Interviewer: What is the target, and what is its site like?

Designer: It is BetI, a helix-turn-helix transcriptional regulator from Bacillus, possibly just one domain of it. The site is mostly helical, with adjoining loops. Every structure and effect on binding here is computed, not measured.

Interviewer: The target sequence is MQETNERIISAALDLMQKYGFKSVTIKDIALHSGVSEMTVYRHFKTKLGLLEAAVQQFSYIPAFQRVFENDITWNLEKDLTLIAESYLLHMEKNKPLYLIAVQDGGRMTDLFGSLLKHMEELLCYLTDYFRTMQDKNLMKKGDADSQAFAFLSSLYGYFSSGALAGGRFQKVAKDTYIKQITAAFCGGLHV

The starting minibinder is DDDDDDDDDDVSEKTKAKILSFLLRMITSKIDFFNEVGITNEELKEQFFISIVFIYIQYLAVANS

A model of the two together, with the target as the first chain:
Amino acid sequence: MQETNERIISAALDLMQKYGFKSVTIKDIALHSGVSEMTVYRHFKTKLGLLEAAVQQFSYIPAFQRVFENDITWNLEKDLTLIAESYLLHMEKNKPLYLIAVQDGGRMTDLFGSLLKHMEELLCYLTDYFRTMQDKNLMKKGDADSQAFAFLSSLYGYFSSGALAGGRFQKVAKDTYIKQITAAFCGGLHV
Amino acid sequence: DDDDDDDDDDVSEKTKAKILSFLLRMITSKIDFFNEVGITNEELKEQFFISIVFIYIQYLAVANS
Repeated sequence: MQETNERIISAALDLMQKYGFKSVTIKDIALHSGVSEMTVYRHFKTKLGLLEAAVQQFSYIPAFQRVFENDITWNLEKDLTLIAESYLLHMEKNKPLYLIAVQDGGRMTDLFGSLLKHMEELLCYLTDYFRTMQDKNLMKKGDADSQAFAFLSSLYGYFSSGALAGGRFQKVAKDTYIKQITAAFCGGLHV
Repeated sequence: DDDDDDDDDDVSEKTKAKILSFLLRMITSKIDFFNEVGITNEELKEQFFISIVFIYIQYLAVANS
């Protein structure tokens, strides 16, 4: 049986993907999740509080902390492959939040901004990784922040084009894309 | 009284500006990488530029919201 918090969040994301953030009420969420309005209020206080909880529940940052702490091999191609696989896996899990945020376009004050903060945190980890690889002479010296941004942007763009158009414009399968873009980055970044 | 009216607008405009700047940087970063590395696989090139188009569509959606 799913936790009550998870059930309420799931109901909210399902409704908001279909109808948008603004049009979905706490009453709608309560009915859809099978709880009272007071239960939703007690757990989250507000609709925005519910979204904040959803953002935390679906954050990929703890997973990437573990990747960067435990799974890095200091082999550029292997590490970038793992990072790309982990990123695209977690973006698929975040897809409902991503779609709600894009539909909102920044008008609902914090959602897209909150998702950007997670991307900025990941960029910090990746930038530090590239700096360390450069210090170890395992990667071409350069602007590590720009290198990290380019790599992550290539993954974001692949996810985004698939998510926004239902896959109609994904010309390269995910695993093939990861292999090819990683090889291109490694070819440009090797010492 | 009038000084209080702009707080929500200022926060919203700062958030919007940050999103637009981030999306634009993604586009320029992808273009710079493409020029630096020289991707030769035609399907990868197509996918790469399709991705830029979708980021630009997001940029326009935010700019016009």

What happens with leucine in place of the binder's Phe48?

Designer: The predicted effect is strongly negative. Phe48, on the binder's second helix, rests against target Ile181. With leucine, the model finds no reliable binding arrangement, perhaps because this design needs the ring's larger surface. The starting design remains the current lead.

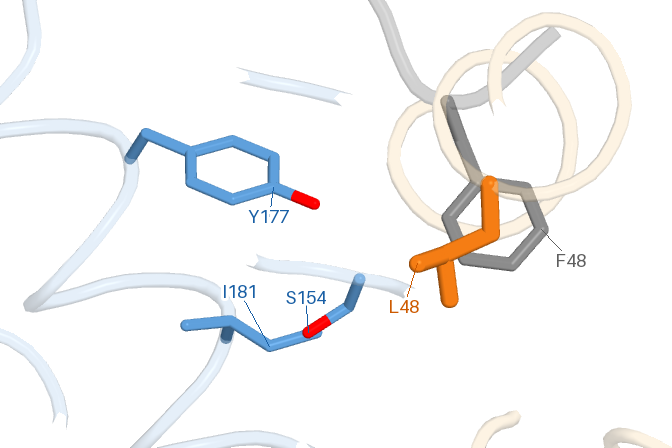
Leucine in place of Phe48 near target Tyr177 and Ile181, with the old side chain gray, the new one orange and target residues blue. Dashes in these pictures mark polar contacts in a single prediction; the discussion ignores those that don't recur across predictions.

Interviewer: What about phenylalanine in place of Arg25 and of Leu44, with leucine in place of Phe54?

Designer: This candidate is far less likely to bind, by the model. Arg25, on the first helix, forms a salt bridge with target Asp145, which phenylalanine cannot make. On the second helix, Leu44 touches target Tyr177 and Gln180, while Phe54 covers Ser161, Leu164, Ala165 and Phe169. Lost charge, added bulk or reduced coverage could each matter.

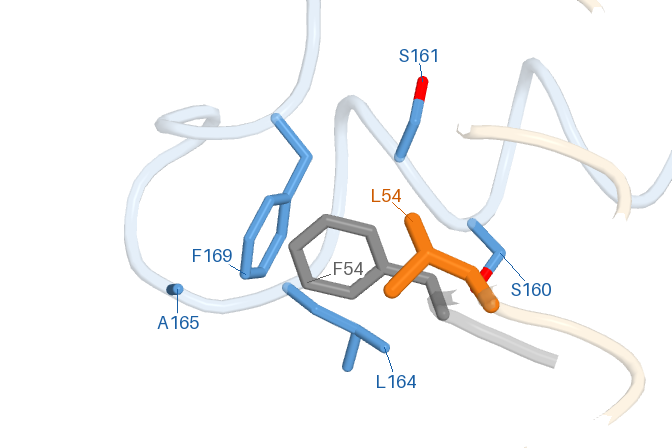
Leucine in place of Phe54, near target Ser161, Leu164, Ala165 and Phe169.

Interviewer: And tyrosine in place of Lys18, leucine in place of Phe48 and asparagine in place of Ser51?

Designer: That is a predicted gain, and all three edits pass into the current lead. Lys18 has no consistent partner, whereas tyrosine lies along target Gly113, Leu116 and Lys117 and hydrogen-bonds to Glu120. Asn51 stays against target Gly157, trading serine's backbone hydrogen bond there for bonds to Ser161 and Tyr177. Leu48 meets target Tyr177 instead of Ile181. Since that leucine is unfavorable alone, its companions may compensate, but neither can be credited separately.

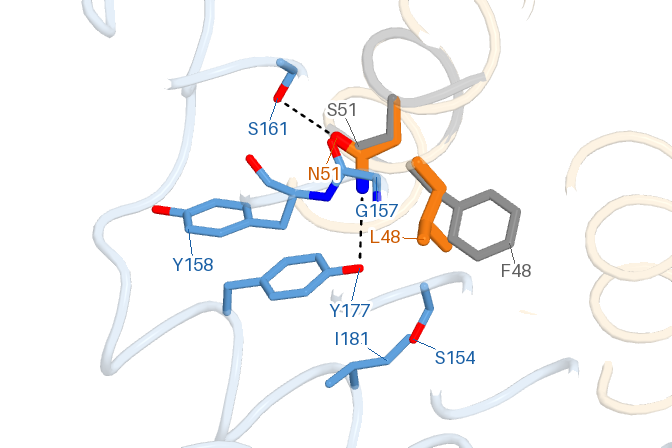
Asparagine in place of Ser51 and leucine in place of Phe48, near target Gly157, Ser161, Tyr177 and Ile181.

Interviewer: How about threonine in place of Ser12, leucine in place of Tyr18 and isoleucine in place of Val37?

Designer: It is expected to be a weaker binder than the current lead. Thr12, like serine, only grazes the target, and Ile37 adds target Ala184 to its Gly188 contact. Leu18 loses tyrosine's packing and its hydrogen bond to target Glu120. That is the likeliest cause, though the edit is not isolated.

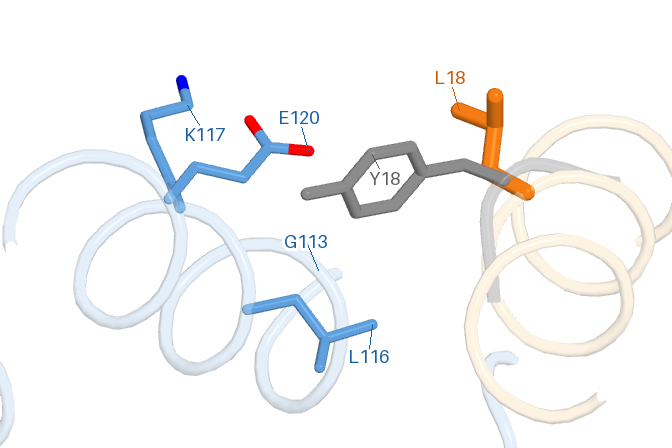
Leucine in place of Tyr18, near target Gly113, Leu116, Lys117 and Glu120.

Interviewer: Suppose we take leucine in place of Tyr18, phenylalanine in place of Leu48 and arginine in place of Ile55?

Designer: The model predicts a large loss. Besides giving up Tyr18's hydroxyl and enlarging the side chain beside target Tyr177, this puts a long, charged residue where Ile55 sits against target Tyr156 and Gly157. Burying that charge could be costly, but there is no dependable structure to check.

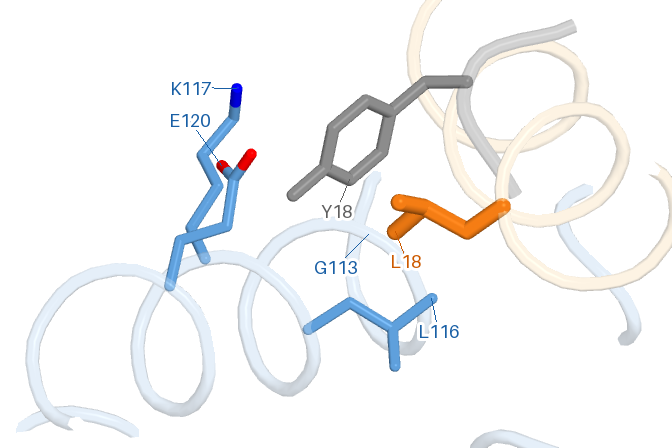
Leucine in place of Tyr18, overlaid on the current lead's pose near target Leu116, Lys117 and Glu120.

Interviewer: What of alanine in place of Leu23, leucine in place of Phe33 and arginine in place of Glu43?

Designer: These are predicted to destabilize the complex greatly. Leu23 leans on target Phe112, and Phe33 on Ala150 and Phe185, so shrinking both probably removes hydrophobic contact. The charge reversal falls on Glu43, which only brushes the target in the current lead.

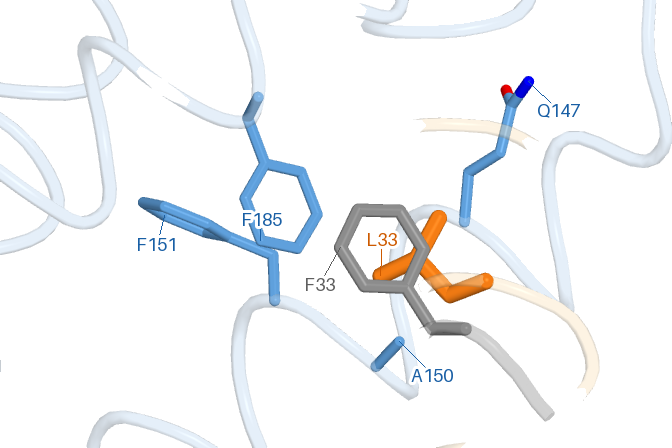
Leucine in place of Phe33, near target Ala150 and Phe185.

Interviewer: And glycine in place of Phe22, tyrosine in place of Phe33 and isoleucine in place of Glu46?

Designer: Binding is expected to be much weaker. Phe22 spans target Leu116, Met119, Glu120 and Phe149, and glycine removes that side chain while tending to loosen a helix. Tyr33 brings a hydroxyl to a nonpolar spot, and Ile46 removes a charge beside target Lys171. Their shares cannot be separated.

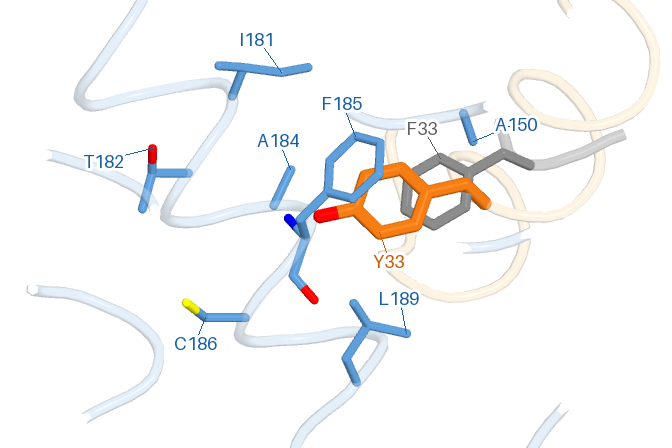
Tyrosine in place of Phe33, overlaid on the current lead's pose near target Ala150, Phe185 and Leu189.

Interviewer: What does alanine in place of Val37 do?

Designer: It makes the design much less likely to bind, by the model. Val37, late in the first helix, touches target Gly188. Glycine has no side chain, so valine's branches may fill space that alanine cannot. That modest contact does not fully explain so large an effect.

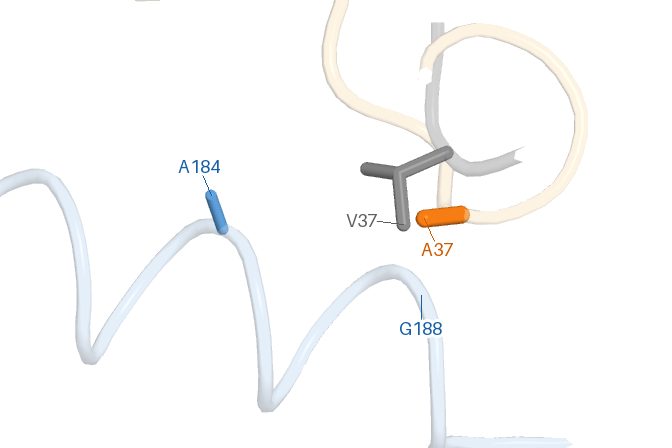
Alanine in place of Val37, near target Ala184 and Gly188.

Interviewer: How about leucine in place of Phe22 and of Arg25, with valine in place of Phe33?

Designer: The predicted effect is heavily negative. The replacements are all hydrophobic, but the rings facing target Met119 and Phe185 are gone, along with the charge that pairs with Asp145. This suggests that size and shape matter as well as hydrophobicity.

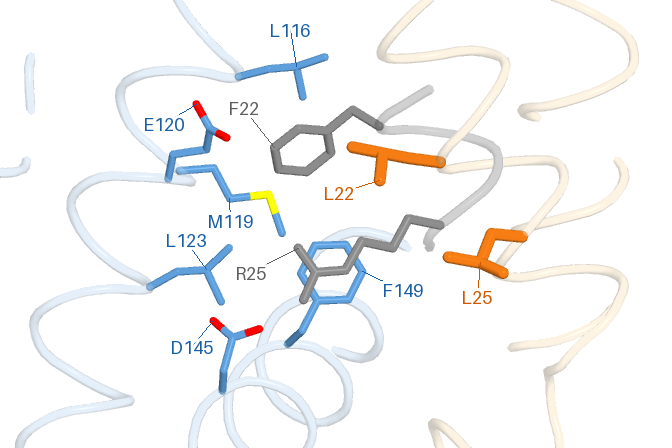
Leucine in place of Phe22 and of Arg25, overlaid on the current lead's pose near target Met119, Asp145 and Phe149.

Interviewer: And glutamate in place of Val11?

Designer: There is essentially no predicted change. Val11, early in the first helix, skims target Asp110, and glutamate finds no lasting partner. The position is probably exposed enough to accept a charge. The current lead keeps valine.

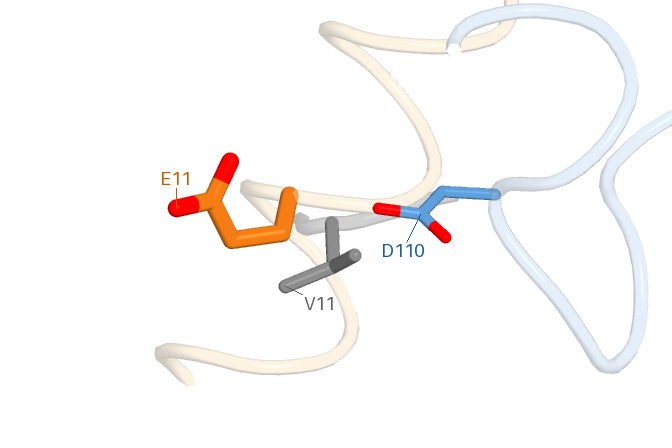
Glutamate in place of Val11, near target Asp110.

Interviewer: What about methionine in place of Phe22, glutamine in place of Met26 and serine in place of Asn41?

Designer: This candidate is expected to be a far weaker binder. Met26 nestles among target Met119, Phe149, Ser153 and Tyr156, where glutamine's amide may lack the partners it needs. Phe22 also loses its ring next door, while Asn41, in the binder's loop, has little target contact to lose. No single edit can be blamed.

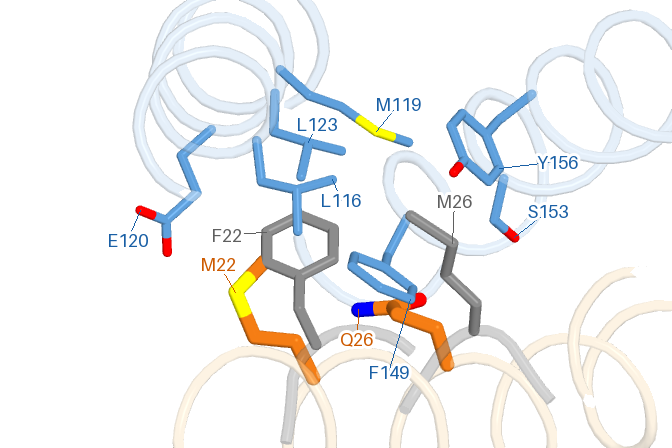
Glutamine in place of Met26 and methionine in place of Phe22, overlaid on the current lead's pose near target Met119, Phe149 and Tyr156.

Interviewer: And tyrosine in place of Asn51?

Designer: That is predicted to destabilize the complex severely. Asn51 lies against target Gly157 and hydrogen-bonds to Ser161 and Tyr177. Serine and asparagine both fit here, so the space is probably too tight for a ring.

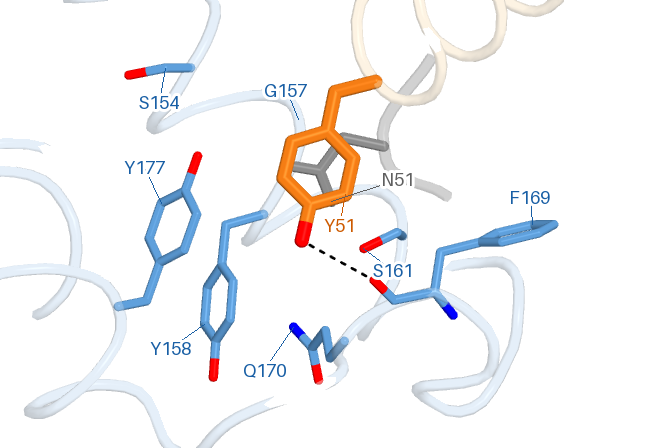
Tyrosine in place of Asn51, near target Gly157, Ser161 and Tyr177.

Interviewer: What happens with methionine in place of Ile19 and of Phe33, and valine in place of Arg25?

Designer: A large loss is predicted. Ile19 fits against target Phe112, Gly113 and Leu116. Flexible methionines may be poor substitutes for its branched shape and for Phe33's flat ring, and valine cannot pair with target Asp145. These remain guesses, as the model settles on no clear complex.

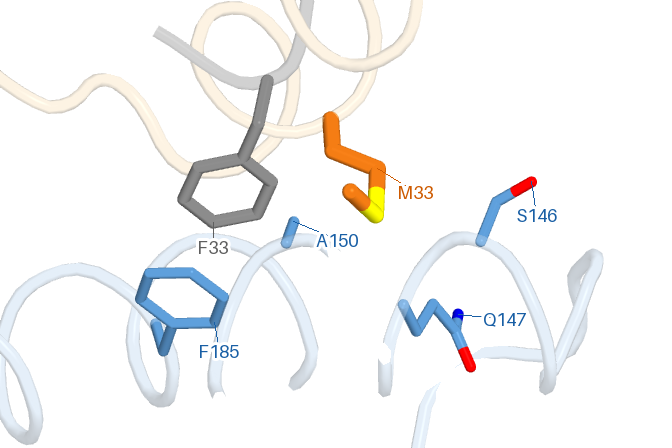
Methionine in place of Phe33, overlaid on the current lead's pose near target Ala150 and Phe185.

Interviewer: How about leucine in place of Phe33, glutamate in place of Phe54 and leucine in place of Ile55?

Designer: By the model, binding becomes far less likely. Glutamate puts a charge where Phe54 covers target Leu164, Ala165 and Phe169, a plausible mismatch. But Phe33's ring goes too, and the branching changes beside target Tyr156, so the cause stays open.

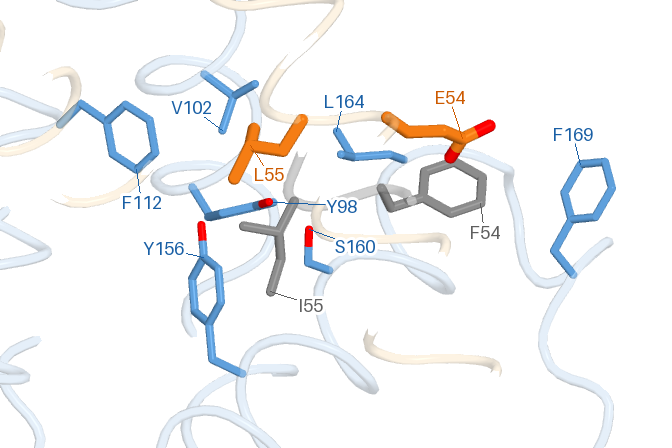
Glutamate in place of Phe54 and leucine in place of Ile55, overlaid on the current lead's pose near target Tyr156, Leu164 and Phe169.

Interviewer: And aspartate in place of Ser12, alanine in place of Ile19 and glutamate in place of Gln47?

Designer: The predicted effect is sharply negative. Gln47 sits by target Tyr158 and Tyr177 and hydrogen-bonds to the backbone of Lys171 and Val172. Glutamate has a similar shape but lacks the amide's ability to donate hydrogen bonds. Ala19 also offers less surface to target Phe112, so either edit could be responsible. Ser12 is only at the rim.

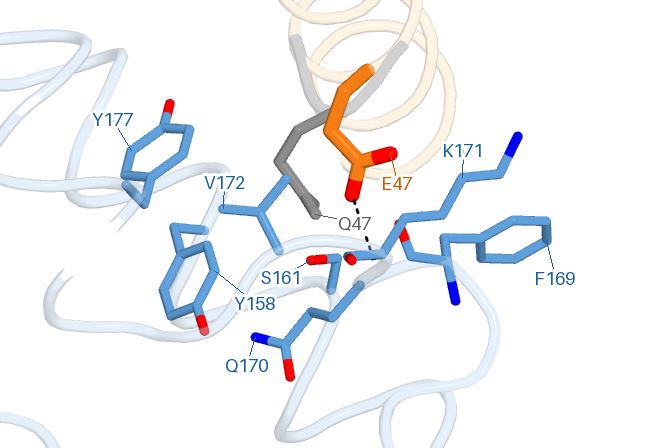
Glutamate in place of Gln47, near target Tyr158, Lys171, Val172 and Tyr177.

Interviewer: What about glutamate in place of Leu44?

Designer: It is expected to be a much weaker binder. Leu44 lies against target Tyr177 and Gln180. Although both have polar tips, leucine probably uses their carbon-rich surfaces, where a carboxylate would shed water with little in return.

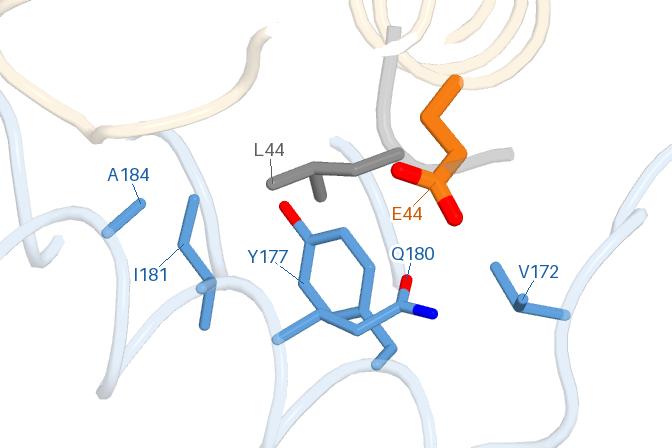
Glutamate in place of Leu44, overlaid on the current lead's pose near target Tyr177, Gln180 and Ile181.

Interviewer: And isoleucine in place of Lys30?

Designer: This is predicted to stabilize the complex, and the candidate becomes the current lead. Lysine touches target Ser153 and hydrogen-bonds to its backbone. Isoleucine gives up that bond but covers both Ser153 and Ser154, so a compact, uncharged side chain seems to fit better.

The binder's second helix adjusts too. Gln47 takes over the hydrogen bond to target Ser161 from Asn51, which now bonds to the backbone of Ser154 and touches Tyr158. Leu48 loses its contact with target Tyr177.

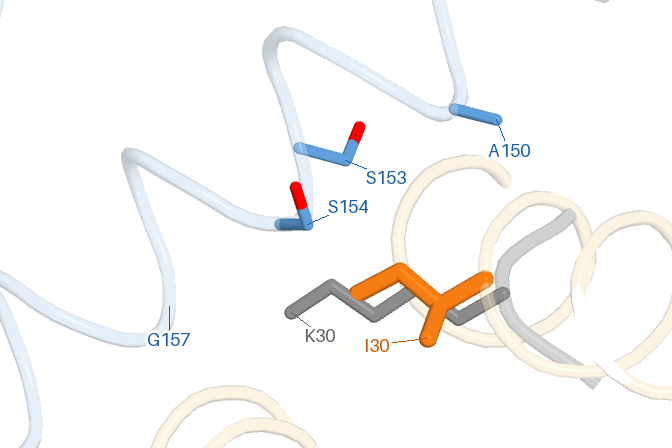
Isoleucine in place of Lys30, near target Ser153 and Ser154.

Interviewer: How about alanine in place of Glu46?

Designer: The predicted effect is about neutral. Both side chains only graze target Lys171, so the opposite charges apparently contribute little. The binder's Ile50 also loses touch with that lysine, at no evident cost. The current lead keeps glutamate.

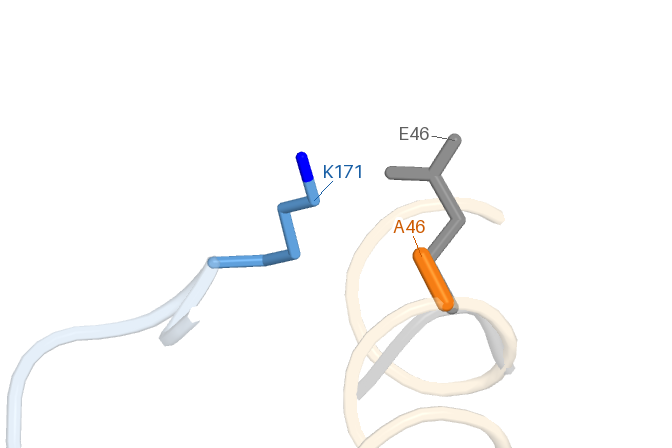
Alanine in place of Glu46, near target Lys171.

Interviewer: Which design comes out best overall?

Designer: The one carrying Tyr18, Ile30, Leu48 and Asn51. It is expected to be a far stronger binder than the start, and its interface is modelled with confidence.

Its sequence is DDDDDDDDDDVSEKTKAYILSFLLRMITSIIDFFNEVGITNEELKEQLFINIVFIYIQYLAVANS

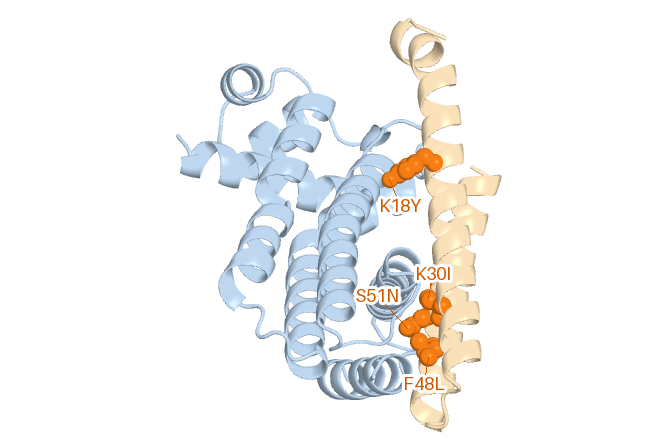
The whole final complex, with the target pale blue, the binder pale orange and side chains that differ from the start as orange spheres.

Interviewer: So what does this target want from a binder?

Designer: The predictions favor two helices with well-fitted hydrophobic faces. On the first, that means Ile19 and Leu23 against target Phe112, Phe22 and Met26 around Met119 and Phe149, and Phe33 against Phe185. On the second, Phe54 covers target Leu164 and Phe169, and Ile55 meets Tyr156. The case for these rests on contacts and combined edits. Single edits more directly favor isoleucine over lysine at 30, valine over alanine at 37 and leucine over glutamate at 44.

They also favor well-placed polar groups: Tyr18 reaching target Glu120, Gln47 bonding to the backbone of Lys171 and Val172, and a compact Asn51 beside Gly157. The unedited Gln58 bonds to target Tyr98, Tyr156 and Ser160. Arg25 seems worth keeping, though its salt bridge is absent from the final model.

The predictions argue against charges in the hydrophobic face, shrinking its side chains, or a ring at 51. Leucine at 48 is supported only alongside the edits that come with it, while binder positions 11 and 46 appear to leave room for change.